# Substitutions in a minibinder against a NifU C-terminal domain protein

A phenylalanine stands at the head of a helix in the target, a NIF system FeS cluster assembly NifU C-terminal domain-containing protein from the Terrabacteria group. From there the site runs along the helix, through a glycine-rich loop and onto a strand. All structures and binding outcomes here were computed, and none was measured.

Target sequence: MLLGMFEEPRIHRVEVSFVGTPPARRVERASGVSEVVIEGSTLRCLVCGSFQPFIEALGGHEVVDLTSVPVLSPARRTSPPVPRSGGDDDT

Starting binder, 79 residues: PSLAKRFYFYISRIKLSAKALLNLFYLFFEENKEEEGFKEELEELGEYLREFFEKNSEFSPEEIASFWPNYEYYLKQLQ

Structure prediction before any mutation:
């Protein structure tokens, strides 16, 4: 399935430091979140798309620090997957 | 509810340091800066945050003083 070249998802790597136990399960369930890792009171994950479900998942917790950096995704190949068109762009 | 009201609601449910609050604001700004009417949303959010800082004595005057220049810098980027 190709999400086309019109929609490049934004992906951010996020790290959150908590007071106490991170809300791992709520964060794992939040839309757009993946690759959740807990190390003590620190949670790391990837957030694809909107941050609002992620922020909502932090409710009721105490957050000492939060950082995010954009992730450079591998370029989405817009070459048709195989296909059939056979790359006839030899103008 | 307005975009500003929803964001304020979400962050008000989290006990945040001033540093974490600013970083969440940055994410909110980056996600929405191209939306029509976002400048008005930020002006509304700013009103909520001023009241929030007045009611929350856990923020030092230095933290509050450093927050607003960053907030206003981003607001200016919206024209």
């Amino acid at each position: 399935m190709l999400l086309g070249m019109f929609e490049e998802p934004r992906i951010h790597r996020v790290e959150v430091s908590f007071v106490g136990t991170p809300p791992a399960r709520r964060v794992e369930r939040a839309s757009g979140v993946s690759e959740v890792v807990i190390e003590g009171s620190t949670l790391r994950c990837l957030v694809c798309g909107s941050f609002q479900p992620f922020i909502e998942a932090l409710g009721g917790h105490e957050v000492v620090d939060l950082t995010s950096v954009p992730v450079l995704s591998p370029a989405r190949r817009t070459s048709p997957p195989v296909p059939r068109s056979g790359g006839d762009d030899d103008t | 509810p307005s975009l500003a009201k929803r964001f304020y609601f979400y962050i008000s449910r989290i006990k945040l340091s001033a540093k974490a609050l600013l970083n969440l604001f940055y994410l909110f700004f980056e996600e929405n800066k191209e939306e029509e009417g976002f400048k008005e949303e930020l002006e509304e959010l700013g009103e909520y945050l001023r009241e929030f800082f007045e009611k929350n004595s856990e923020f030092s005057p230095e933290e509050i003083a450093s927050f607003w220049p960053n907030y206003e810098y981003y607001l200016k980027q919206l024209q």

The binder's first two helices lay against the target helix, including that phenylalanine, F51. The loop between them paired with the target's backbone. Below, residues belong to the binder unless assigned to the target.

## Step 1

Y10F+I14Y was predicted to weaken binding greatly relative to the starting design, which remained the running best. Y10 had rested on target Q52 and E56, and I14 on target L58 and V63. The variant had no reliable docked structure, so crowding by the larger ring at position 14 was only a possibility.

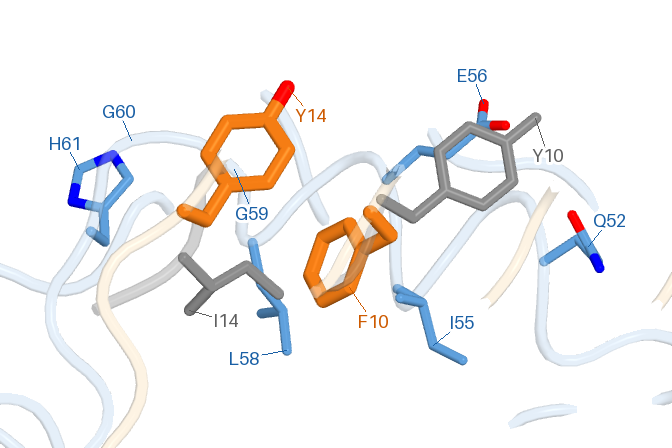
Y10F+I14Y near target Q52, I55, E56 and L58, with old side chains gray, new ones orange and target residues blue. These views use one predicted model apiece and draw its polar contacts as dashes; a bond that most other predictions lack is treated as absent in the text.

## Step 2

F7L+E30L was expected to be a much weaker binder and was dropped. The smaller L7 lost the ring's packing on target I55. L30 only grazed target H12, whereas E30 had made a backbone hydrogen bond with target R10. New contacts from R6 to target Q52 and F28 to target I55 apparently did not compensate.

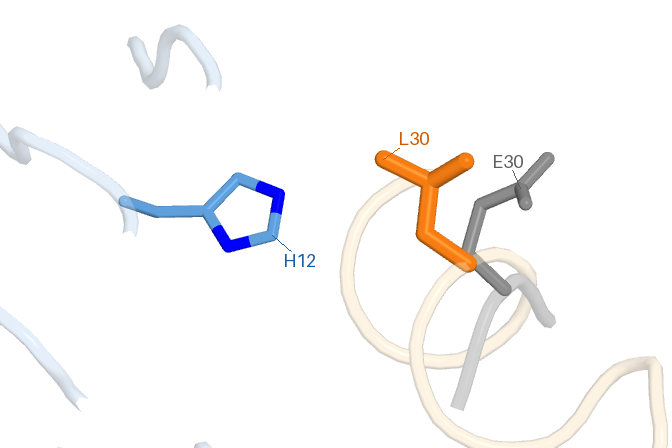
E30L beside target H12.

## Step 3

R13E+N32H was predicted to strengthen binding and became the running best. Position 13 kept its backbone hydrogen bond to target G60 despite the charge reversal, and neither residue at 32 held a steady target contact. S17 gained packing on target V64, but the contacts offered little further explanation.

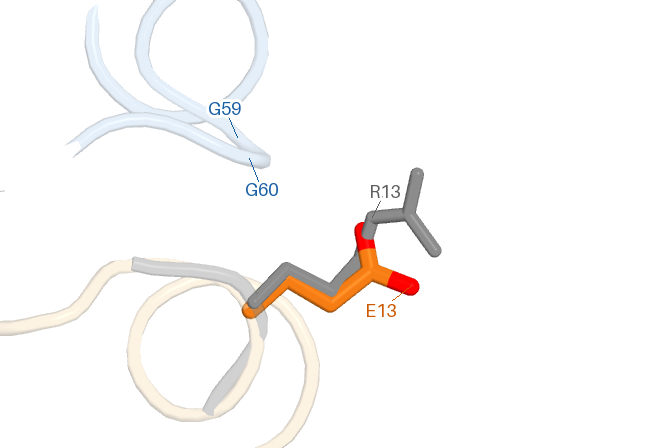
R13E beside target G59 and G60.

## Step 4

E13S+A20M was predicted to diminish binding sharply and was discarded. S13 preserved the bond to target G60. A20 had touched target D65, and M20 also reached target V63 and L66, yet L16, S17 and L24 lost packing on target V63, V64 and L66, respectively. The long methionine may have wedged its neighbors away.

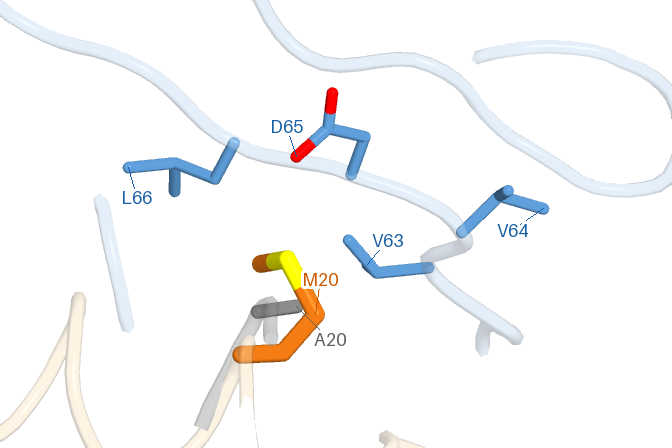
A20M against target V63, V64, D65 and L66.

## Step 5

With I14L+K15W, a far weaker binder was expected, and the running best stood. L14 kept target L58 but traded target V63 for G59, while S17 lost its packing on target V64. W15 retained the lysine's backbone bonds to target H61 and V63 and its packing on target E62. Altered branching at 14 or lost positive charge at 15 could have been responsible.

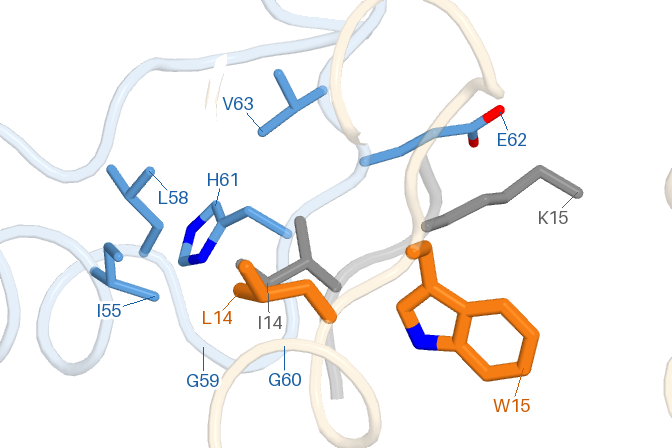
I14L+K15W near target L58, G59, H61, E62 and V63.

## Step 6

E13Q+L27V left predicted binding essentially unchanged and was not kept. Q13 maintained the backbone bond to target G60, and the shorter V27 still reached target F51, although Y10 slipped off target Q52. A negative charge at 13 therefore seemed dispensable.

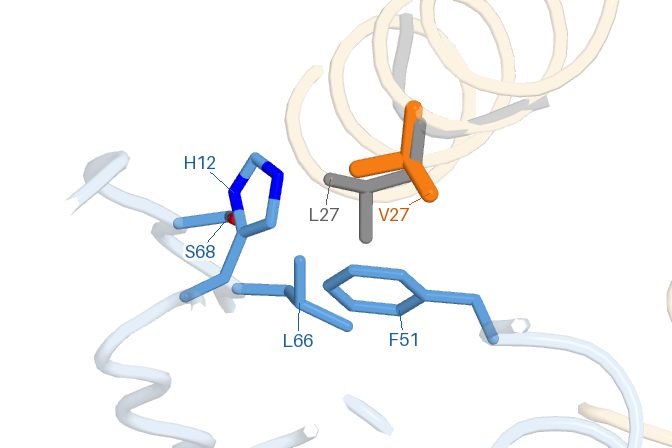
L27V near target F51, L66 and S68.

## Step 7

Y10E+K15R was expected to bind about as well as the running best, which stayed in place. E10 lost target Q52 and lay against target E56, bringing like charges together. R15 reproduced the lysine's backbone bonds and its packing on target E62. Either both changes were mild or their effects canceled.

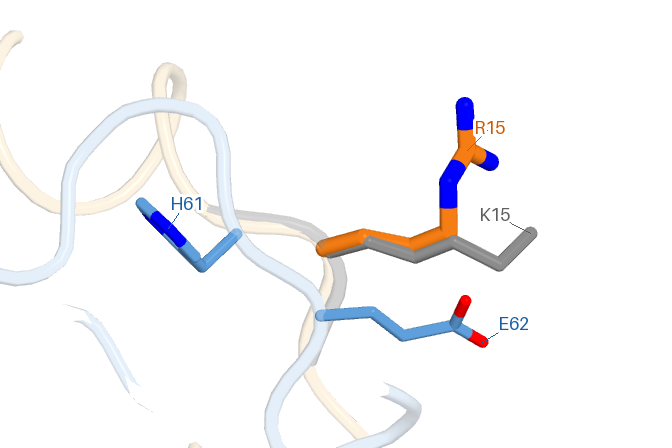
K15R beside target H61 and E62.

## Step 8

K15R+L16F was predicted to boost binding, making it the new running best. R15 kept the same contacts, and F16 replaced leucine on target V63. Elsewhere, R6 gained a hydrogen bond and packing with target Q52 and I14 reached target I55, while F7 left target I55 and Y10 left target E56. Step 7 hinted that the broader ring at 16 mattered more than the arginine, but neither was tested alone.

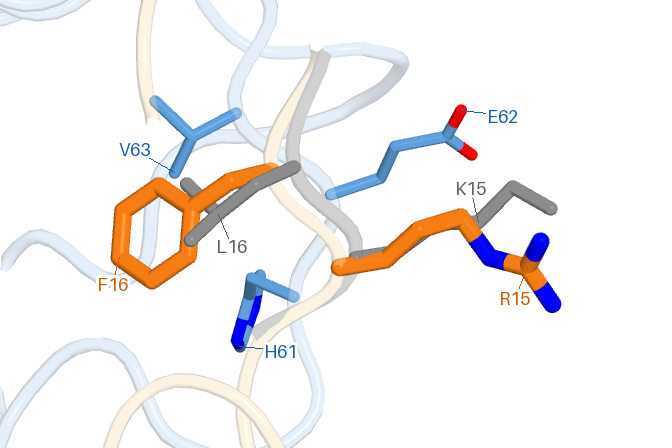
K15R+L16F near target H61, E62 and V63, with the old binder superimposed on the new pose.

## Step 9

N23T+Y73N was predicted to weaken binding substantially and was set aside. Like the asparagine, T23 packed on target L66 and hydrogen-bonded to its backbone. L27 gained target S68, but I14 and A20 lost target V63, and R6 stopped packing on target Q52. Position 73 had no steady target contact, so any effect there was presumably on the fold.

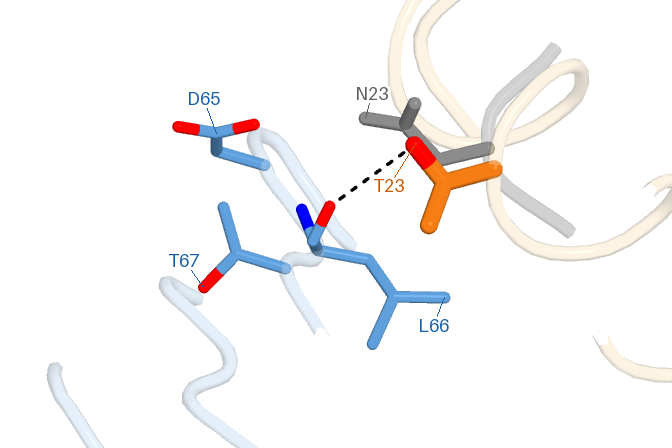
N23T alongside target D65, L66 and T67.

## Step 10

I14T+A20V was expected to be a far weaker binder and was not adopted. I14 had packed on target I55, L58, G59 and V63, whereas T14 merely brushed that region. V20 added contact with target L66, but S17 lost its backbone bond to target V63. R6 exchanged target Q52 for a salt bridge with target E56. As in step 4, extra bulk at 20 may have disturbed the fit along the strand.

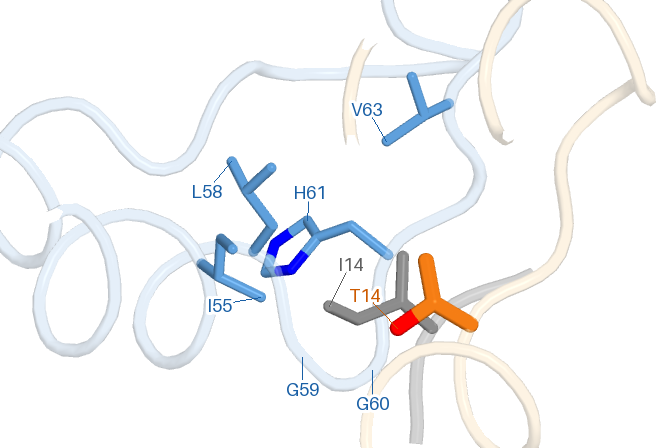
I14T near target I55, L58, G59 and V63.

## Step 11

I14T+L27I was predicted to strengthen binding and took over as the running best. This time T14 packed on target L58 and hydrogen-bonded to the backbone of target L58 and G59. A small hydroxyl side chain can suit a helix end, where backbone groups lack partners. I27 kept the leucine's packing on target F51 and L66 and added target S68. The contrast with step 10 cast suspicion on A20V, though it did not divide the credit between T14 and I27.

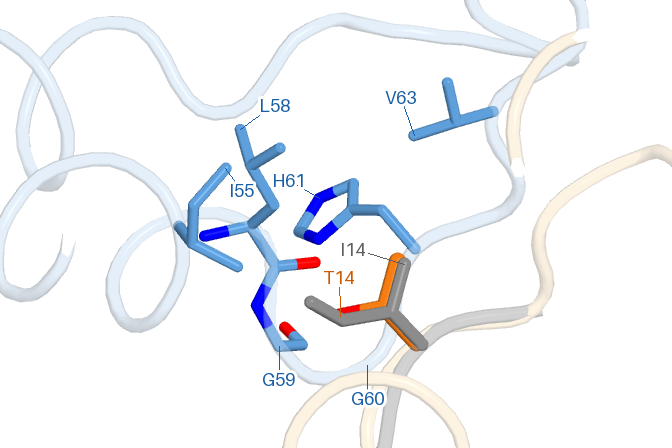
I14T beside target L58, G59 and G60.

## Step 12

Y10W+E62G made no appreciable difference to predicted binding and was not retained. W10 covered target Q52 and I55 as the tyrosine had, so the larger ring found no new partner. Binder position 62, in the fourth helix, had no steady target contact before or after.

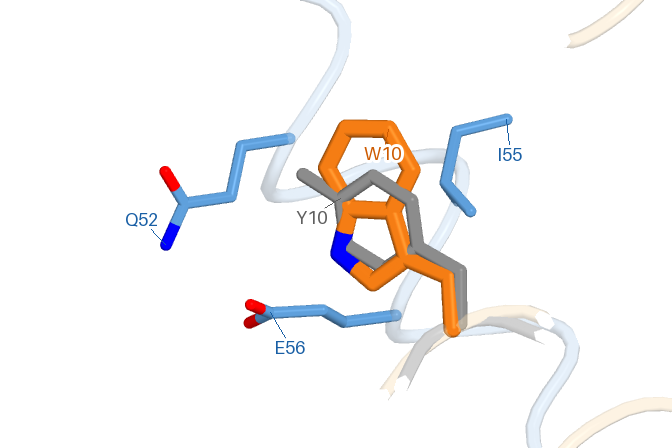
Y10W near target Q52, I55 and E56.

## Step 13

For E34G+F67V, binding was predicted to diminish greatly, and the running best held. Neither position had a steady target contact in either design, so the interface did not explain the result. A more flexible loop at 34, or the loss of a large hydrophobic side chain in the fourth helix, might have unsettled the fold.

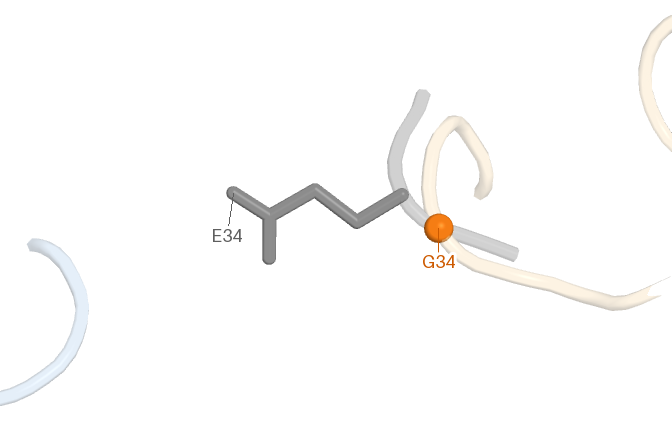
E34G, with no target residue close enough to be drawn.

## Step 14

Y10W+N70L was expected to be neither a stronger nor a weaker binder, and was left behind. W10 again matched the tyrosine's packing on target Q52 and I55. Position 70 made no lasting target contact as either asparagine or leucine.

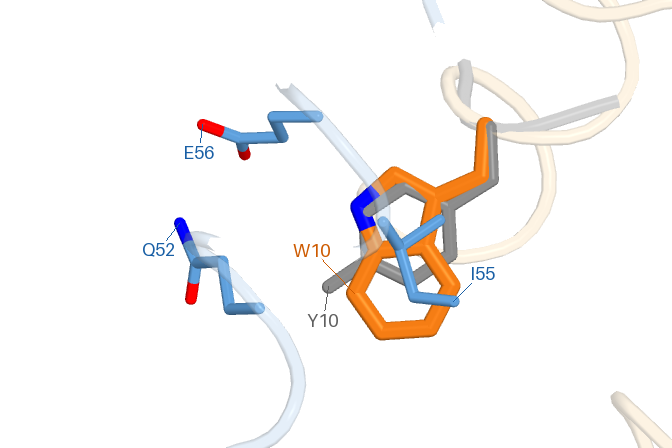
Y10W beside target Q52, I55 and E56.

## Step 15

Y10E+E31R was predicted to weaken binding markedly and was rejected. E10 kept target I55 but left target Q52 and approached the like-charged target E56. E31 had hydrogen-bonded to target S50 and the backbone of target F51, a natural role for a carboxylate at the start of a helix. R31 lost both bonds, instead bonding to the backbone of target G49 and packing on target F51. N23, L24 and I27 all came off target L66. Since Y10E had been tolerated in step 7, E31R was the likelier cause.

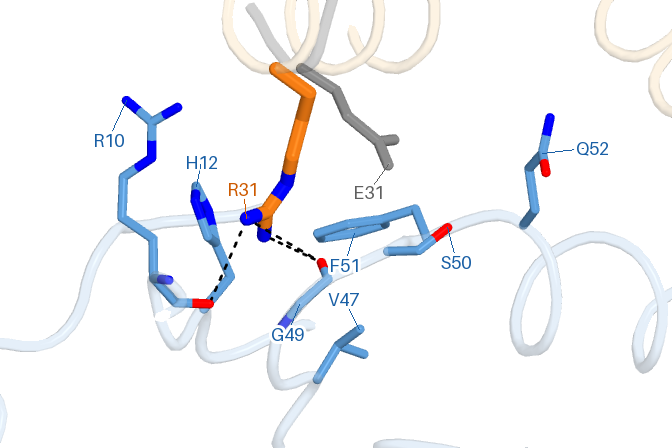
E31R near target G49, S50 and F51.

## Step 16

With Y10W+H32Y, predicted binding stayed about level, so nothing was carried forward. W10 kept target Q52 and I55 and added packing and a hydrogen bond with target E56. Y32 skimmed target S50 and Q52, where the histidine had no steady contact. These peripheral additions seemed to count for little.

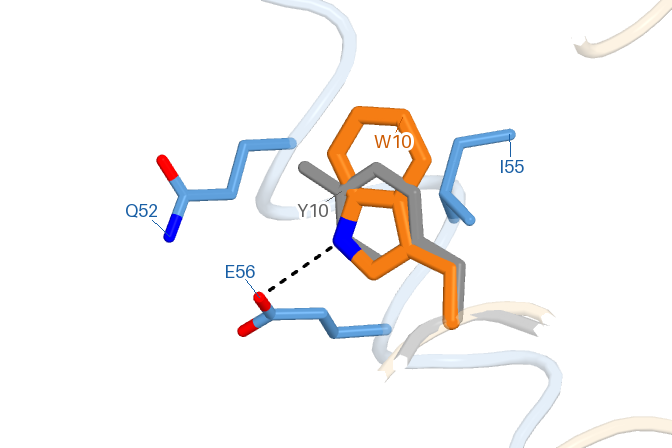
Y10W with target Q52, I55 and E56.

## Step 17

Y10W+S57P was expected to bind much like the running best and did not replace it. W10 again packed on target Q52 and I55 and added a hydrogen bond to target E56, with no evident benefit. Neither serine nor proline at loop position 57 steadily touched the target.

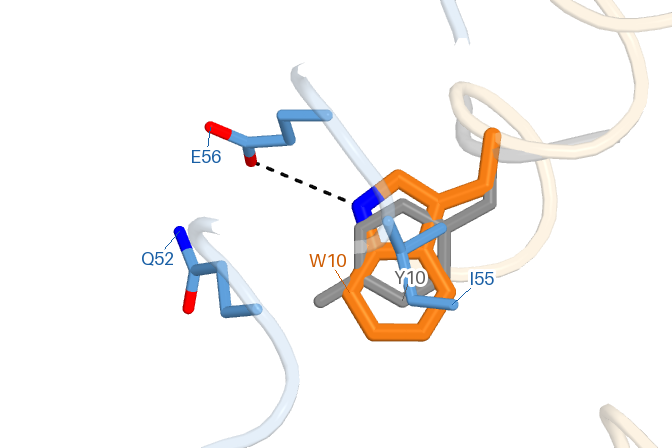
Y10W alongside target Q52, I55 and E56.

## Step 18

E30R+E31K was expected to be a much weaker binder and was dropped. E30 had no steady contact by this stage, while R30 formed a salt bridge with target E8 and a hydrogen bond to target H12. K31 packed on target F51 but lost the glutamate's hydrogen bonds, and N23 and L24 left target L66. The resemblance to step 15 suggested that a positive residue at 31 suited this helix end poorly.

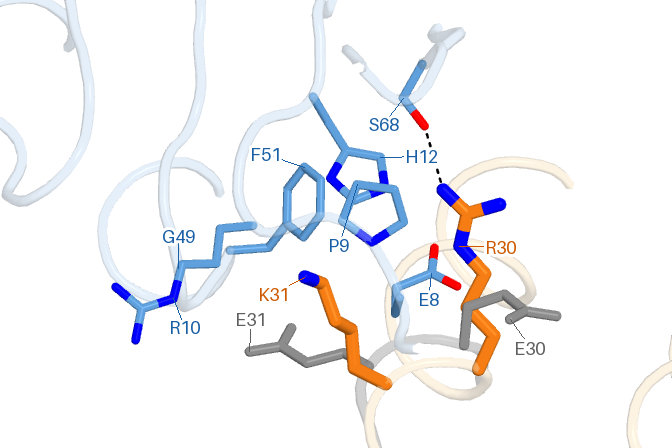
E30R+E31K near target E8, H12 and F51.

## Step 19

Y10K+S17M was predicted to diminish binding severely and was not kept. K10 made only glancing contact where the tyrosine had packed, and R6 lost target Q52. M17 retained the backbone bond to target V63 and packed on target V63 and V64, but lacked the serine hydroxyl that had bonded to the backbone of target V64. Either loss could have contributed.

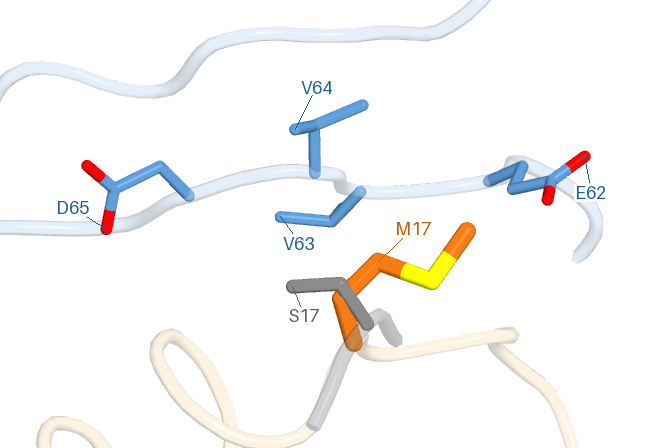
S17M against target E62, V63, V64 and D65.

## The best design and what the target favored

The best design overall came from step 11 and carried R13E+I14T+K15R+L16F+L27I+N32H. It was expected to be a far stronger binder than the starting design, with a confidently modelled interface.

Final sequence: PSLAKRFYFYISETRFSAKALLNLFYIFFEEHKEEEGFKEELEELGEYLREFFEKNSEFSPEEIASFWPNYEYYLKQLQ

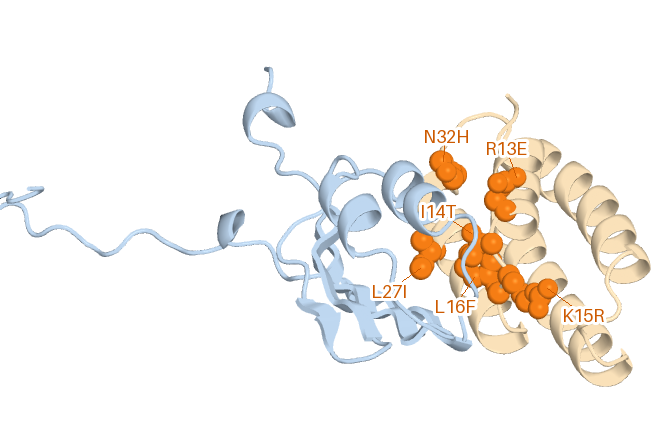
The final complex, with the target pale blue, the binder pale orange and side chains that differ from the start as orange spheres.

The predictions favored a binder loop that paired with the target's backbone, through position 13 to target G60, 15 to target H61 and V63, and 17 to target V63. Its preferred side chains were threonine at 14 (together with I27), arginine or lysine at 15 beside target E62, phenylalanine at 16 on target V63, and serine at 17 bonded to target V64.

In the second helix, they favored a small alanine at 20 and hydrophobic L24 and I27 across target F51, I55 and L66. Polar anchors surrounded these: K19 on target D65, N23 on the backbone of target L66, and E31 at target S50 and F51. In the first helix, R6 held target Q52, and tyrosine or tryptophan served about equally at 10.

Because substitutions came in pairs, the cautions remained inferences. The predictions argued against extra bulk at 20, tyrosine at 14, methionine at 17 and positive charge at 31, and for care with F67 and Y73, which may have supported the fold. Added contacts did not raise predicted binding when they came at the expense of the existing backbone bonds or the packing on target L66.